The target was an antibiotic biosynthesis monooxygenase from Rhodovarius: MPVLVLVELRLKPTKRQEIMASVPAFEAATRQEAGCLAFDVMYSSTDVDLMCSVGRWKDRMSAQAHQEADHTVAMIDVALEHGTDAPRFTVVDVG

The starting binder was a nanobody: QVQLVESGGGLVQAGGSLRLSCAASRRSLNVYNMAWFRQAPGKEREFVAKIEWFDGSTTYGDSVKGRFTISRDKGKNTVYLQMDSLKPEDTAVYYCAAQALIYSGTSAEEYQYWGQGTQVTVSS

This is the structural model for those sequences.
Amino acid sequence: MPVLVLVELRLKPTKRQEIMASVPAFEAATRQEAGCLAFDVMYSSTDVDLMCSVGRWKDRMSAQAHQEADHTVAMIDVALEHGTDAPRFTVVDVG
Amino acid sequence: QVQLVESGGGLVQAGGSLRLSCAASRRSLNVYNMAWFRQAPGKEREFVAKIEWFDGSTTYGDSVKGRFTISRDKGKNTVYLQMDSLKPEDTAVYYCAAQALIYSGTSAEEYQYWGQGTQVTVSS
Repeated sequence: MPVLVLVELRLKPTKRQEIMASVPAFEAATRQEAGCLAFDVMYSSTDVDLMCSVGRWKDRMSAQAHQEADHTVAMIDVALEHGTDAPRFTVVDVG
Repeated sequence: QVQLVESGGGLVQAGGSLRLSCAASRRSLNVYNMAWFRQAPGKEREFVAKIEWFDGSTTYGDSVKGRFTISRDKGKNTVYLQMDSLKPEDTAVYYCAAQALIYSGTSAEEYQYWGQGTQVTVSS
């Protein structure tokens, strides 16, 4: 069953530029993953620190594999360094 | 992808304390919540405690709340369970477990990686 995964993350101001600069490569790597149907990183039009990703995945196993992929772990490690807020996940099964 | 190894189990008298450790093989645990479960003979695995690796937020099972403390040391990639005021009912095999962040619950089915367990025996 396909799943939609929304991940909301508040960027630390000290990490914002580093994270945003790495997003195009992260999107490209993610779109090549098995089971990735679509993946985009988006930003709030009014809050420069609010970033989200929307991914459509073939199944929960594909979404889990994405979570554990090296490019994802690297991105998360940079974003969360020094005790930043936890990412917020919304996971919805879609028919 | 994550290998978990528990240590620190043993025999302790009721009212005593014990500290369990769980070493993780992966360099970064930021994409996981870490937990302890336990299983007494003839029973299902019971949730004991969870810690969100990145911010240290904790959740406890009702039967251990106030007596057990979960913590982590990011530098050592290690999760701890401090068990105080131990009771014979705490006797069980204790398991370290990890769940990917797309999961958030405390049910054993939401955990993908498990250690082999360490025995804790609390004598009267």

Residues are numbered sequentially along each chain, not by an antibody scheme. The site combined a helical stretch of the target, from Arg60 to Leu80, with loop residues Ala86 and Pro87 and strand residues Phe89 and Val91. All structures and effects here come from computational prediction and may not match real binding.

Each variant was built on and compared with the parent, the best design up to that point.

## Variant 1: positions 101 and 102

Leu101→Ile with Ile102→Gln, both in CDR3, ranked worse. Position 101 still touched the target's Phe89. Ile102 had lain against target residues Ala63, Gln64, Gln67, Phe89 and Val91, whereas glutamine kept only Phe89 and Val91. That loss may explain the result, though the pair did not separate the two effects.

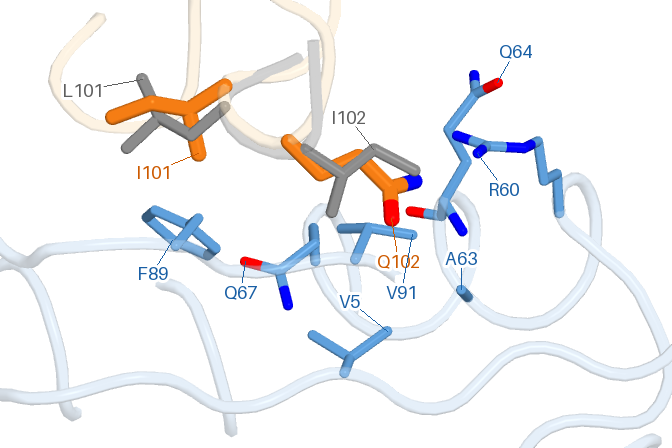
Leu101→Ile and Ile102→Gln near the target's Gln64, Phe89 and Val91, with old side chains gray, new ones orange and target residues blue. In every panel, a dashed line is a polar contact in that particular model; the discussion ignores those that don't recur across predictions.

## Variant 2: positions 30 and 102

Predicted binding was reduced by Asn30→Met in CDR1 together with Ile102→Ser. Methionine kept Asn30's contact with the target's Leu80 and added Ile76, but gave up a hydrogen bond to Asp77. The small serine hydrogen-bonded to the target's Arg60 and retained only Ala63 of isoleucine's partners. The pose also shifted, making blame hard to assign.

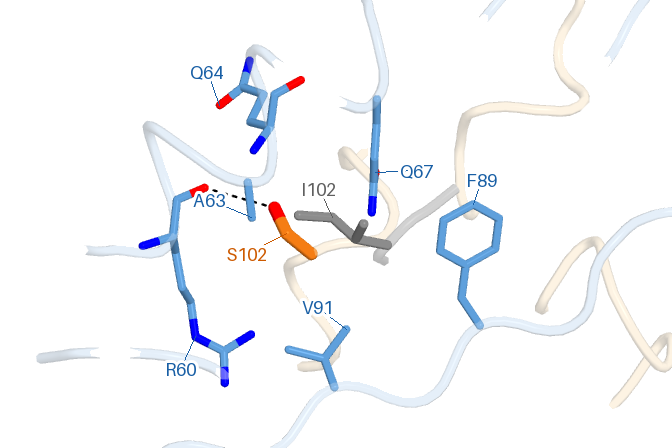
Ile102→Ser among the target's Arg60, Ala63, Phe89 and Val91.

## Variant 3: position 102

Ile102→Gln alone was predicted to be deleterious. Glutamine touched only the target's Ala63, and new contacts from the binder's Trp53 to the target's Ile76, Leu80 and Pro87 did not compensate. This partly greasy patch probably suited a branched hydrocarbon better than a polar amide.

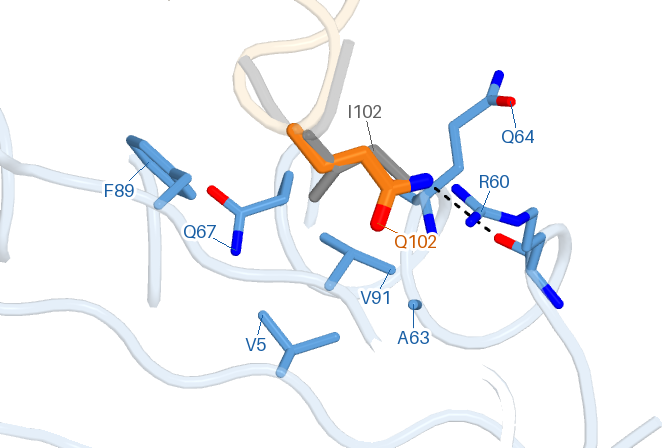
Ile102→Gln beside the target's Ala63, Gln64, Gln67 and Phe89.

## Variant 4: positions 26 and 112

Arg26→Lys in CDR1 plus Gln112→His in CDR3 left predicted binding essentially unchanged. Lysine lost arginine's hydrogen bond to the backbone of the target's Glu68, while histidine stayed against the target's Gln64 and added a hydrogen bond to it. Loss and gain may have cancelled.

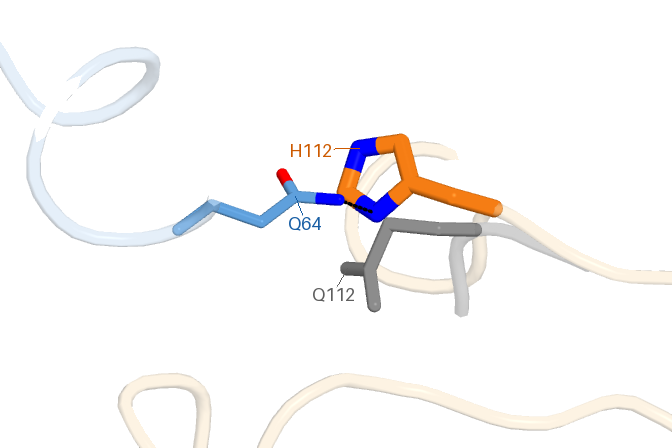
Gln112→His next to the target's Gln64.

## Variant 5: position 32

Tyr32→Trp in CDR1 was predicted to be neutral. Tyrosine had both rested against the target's Glu68 and hydrogen-bonded to it, while tryptophan only rested there. An aromatic ring seemed sufficient, although new contacts from the binder's Val31 to the target's Gln67 and Phe89 may have helped.

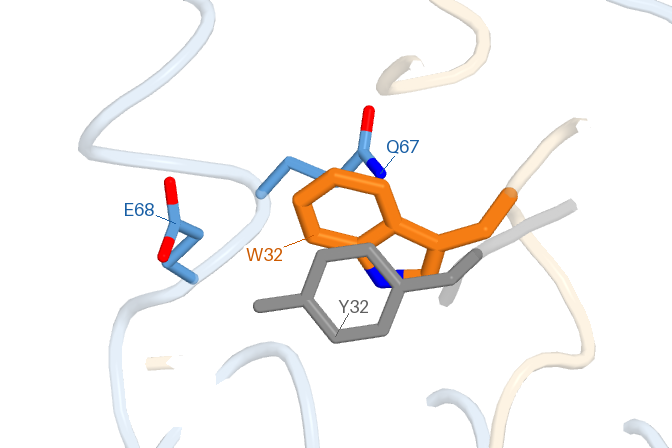
Tyr32→Trp beside the target's Gln67 and Glu68.

## Variant 6: position 106

With Thr106→Val in CDR3, the design ranked about level with the parent. Neither side chain made lasting contact with the target, so exchanging a hydroxyl for a methyl group had little to affect.

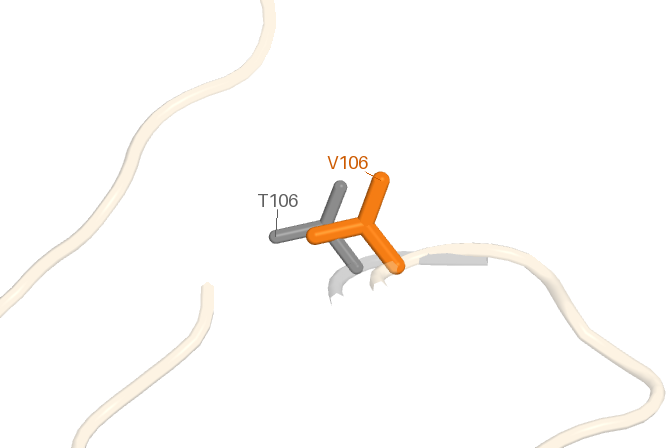
Thr106→Val, with no target residue near enough to draw.

## Variant 7: position 53

Trp53→Thr in CDR2 ranked better and became the parent. Tryptophan had no consistent target contact, and threonine only grazed the target's Leu80. The binder's neighboring Phe54, however, now reached the target's Ile76. Removing a bulky ring may have let the loop settle closer, even though the binder's Ser28 lost its hydrogen bond to the target's Asp77.

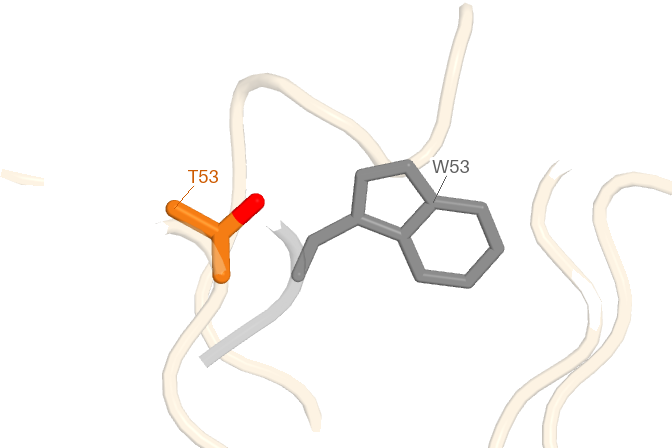
Trp53→Thr, with no target residue close enough to appear.

## Variant 8: position 103

Tyr103→His in CDR3 reduced predicted binding. Tyrosine had leaned on the target's Arg60, while histidine left it and hydrogen-bonded to Gln64. Aromatic rings often sit well against arginine, and the new bond apparently did not repay that loss.

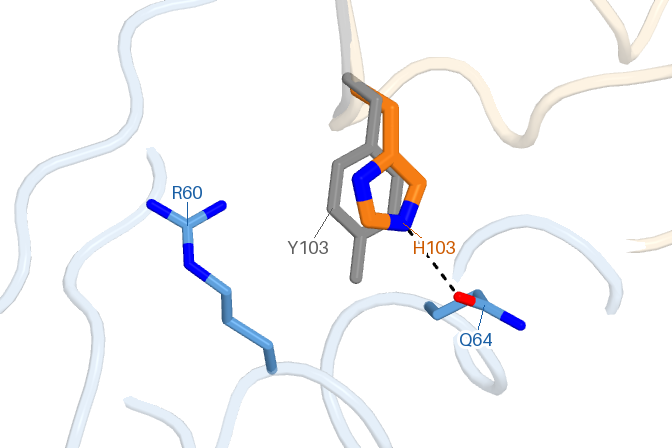
Tyr103→His near the target's Arg60 and Gln64.

## Variant 9: position 31

Val31→His in CDR1 was predicted to be beneficial and was carried forward. Histidine preserved valine's contacts with the target's Val73 and Ile76, and also reached Asp77 with a hydrogen bond. A ring bearing polar nitrogens plausibly suited this border between hydrophobic and acidic surface. The binder's Leu101 also gained contact with the target's Ile76, and the binder's Tyr103 hydrogen-bonded to the target's Gln64.

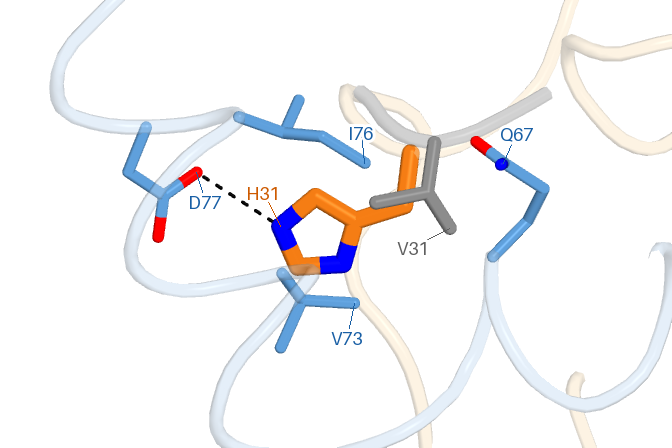
Val31→His against the target's Val73, Ile76 and Asp77.

## Variant 10: positions 31 and 103

Combining His31→Thr with Tyr103→Phe ranked far worse. Threonine touched the target's Glu68 but abandoned Val73, Ile76 and Asp77. Phenylalanine, lacking the hydroxyl, lost the hydrogen bond to the target's Gln64 and only brushed it and Arg60. With both loops affected, the drop could not be pinned on either substitution.

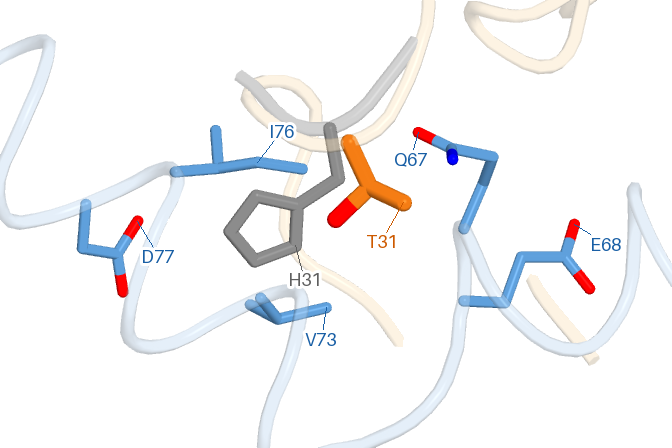
His31→Thr with the target's Glu68, Val73, Ile76 and Asp77.

## Variant 11: position 32

Predicted binding fell sharply with Tyr32→Asn. The short amide lost tyrosine's hold on the target's Glu68. The binder's Tyr113 also stopped resting against Glu68, and its Leu101 left the target's Ile76. Given that tryptophan was tolerated, a large ring here probably supported the surrounding interface too.

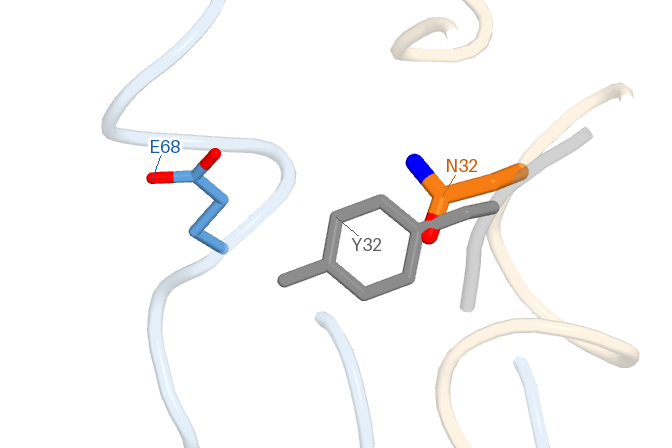
Tyr32→Asn near the target's Glu68.

## Variant 12: position 30

Asn30→Gln made no real difference to the ranking and was not kept. Both amides lay against the target's Leu80, and the extra length found no new partner.

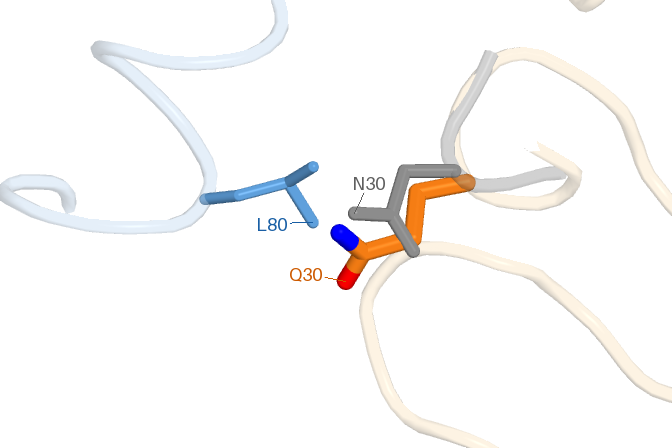
Asn30→Gln beside the target's Leu80.

## Variant 13: positions 30 and 100

Asn30→Gln together with Ala100→Asn in CDR3 improved predicted binding, and both entered the parent. Position 30 again just touched the target's Leu80. Alanine had scarcely reached the target's Gln64 and Gln67, but asparagine settled against both and hydrogen-bonded to the Gln64 backbone. The binder's Tyr103 also regained the target's Arg60. Since Asn30→Gln alone was neutral, Asn100 likely supplied the gain.

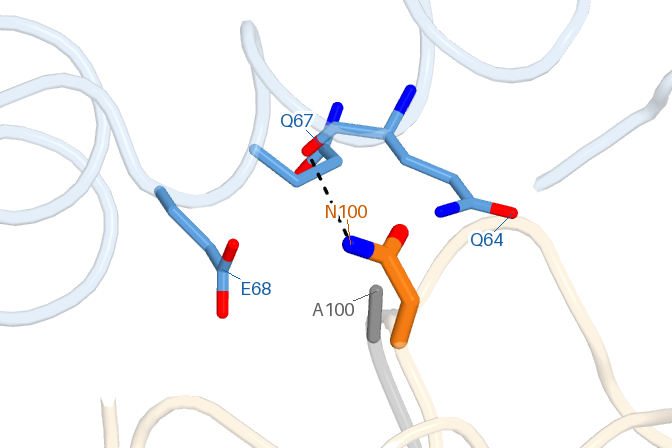
Ala100→Asn beside the target's Gln64, Gln67 and Glu68.

## Variant 14: position 54

The variant carrying Phe54→Ile in CDR2 ranked worse. Phenylalanine had covered a hydrophobic patch formed by the target's Ile76, Leu80, Ala86 and Pro87, while isoleucine touched only Arg88. Spanning that patch probably took a broad ring, and a new salt bridge from the binder's Arg27 to the target's Glu68 did not make up the difference.

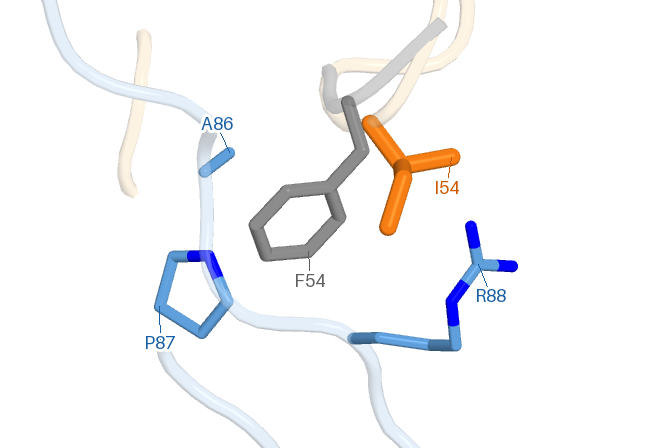
Phe54→Ile near the target's Ala86, Pro87 and Arg88, with the old binder laid onto the new pose.

## Variant 15: position 32

Tyr32→Glu was predicted to be deleterious. Glutamate kept neither tyrosine's hydrogen bond to the target's Glu68 nor its close contact. Like charges may have repelled, but uncharged asparagine had also fared poorly, so the missing ring was the simpler explanation.

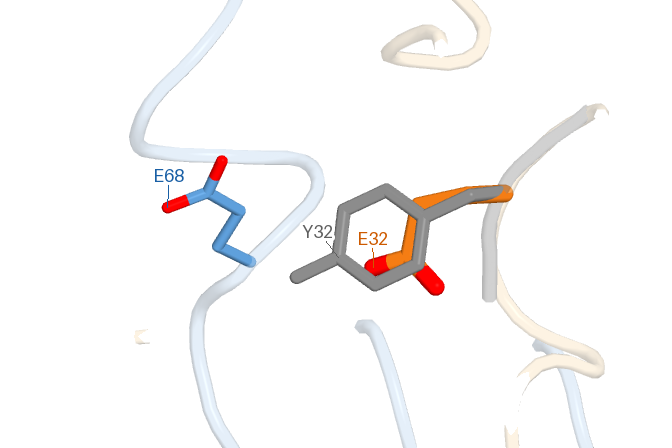
Tyr32→Glu near the target's Glu68.

## Variant 16: position 113

Tyr113→Arg in CDR3 ranked about the same as the parent and was not adopted. Tyrosine had touched and hydrogen-bonded to the target's Glu68, whereas arginine found no stable partner despite its complementary charge. The contacts did not explain why this cost so little.

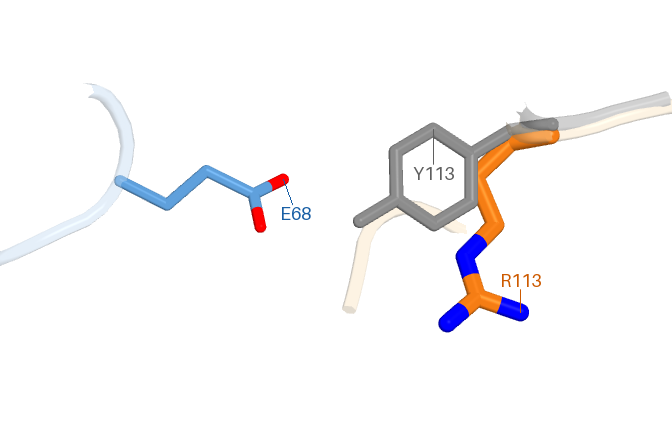
Tyr113→Arg near the target's Glu68.

## The resulting design

The best design overall was variant 13: QVQLVESGGGLVQAGGSLRLSCAASRRSLQHYNMAWFRQAPGKEREFVAKIETFDGSTTYGDSVKGRFTISRDKGKNTVYLQMDSLKPEDTAVYYCAAQNLIYSGTSAEEYQYWGQGTQVTVSS

It carried Asn30→Gln, His31 in place of valine, Trp53→Thr and Ala100→Asn. It ranked far better than the start, and its interface was predicted with confidence.

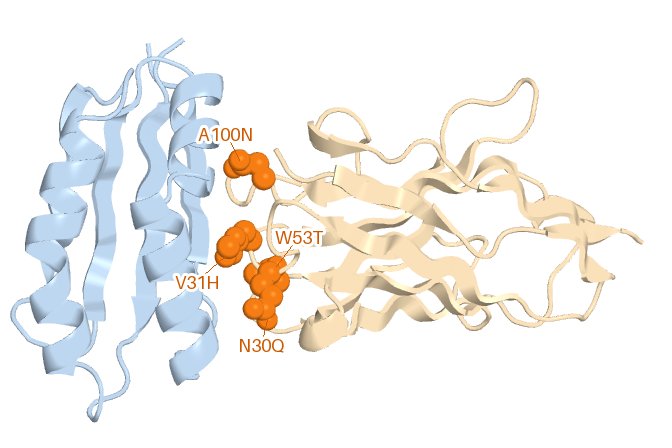
The final complex, with the target pale blue, the binder pale orange and side chains differing from the start as orange spheres.

## What this target wants

On the hydrophobic side of the site, the predictions favored phenylalanine at binder position 54 over the target's Ile76, Leu80, Ala86 and Pro87, with the smaller threonine preferred to tryptophan at 53. Histidine at 31 joined the target's Val73 and Ile76 to the acidic Asp77.

Around the target's Arg60 to Glu68, they favored a large aromatic at binder position 32 against Glu68, asparagine at 100 against Gln64 and Gln67, hydrophobic isoleucine at 102, and tyrosine at 103 across Arg60 and Gln64. Binder positions 106 and 113 tolerated the substitutions tried, and 30 accepted either amide.

The changes to avoid, by these predictions, were polar side chains at 102, loss of the ring at 32 or 54, and histidine at 103. New hydrogen bonds tended to accompany gains when existing close contacts survived, and not when they replaced them.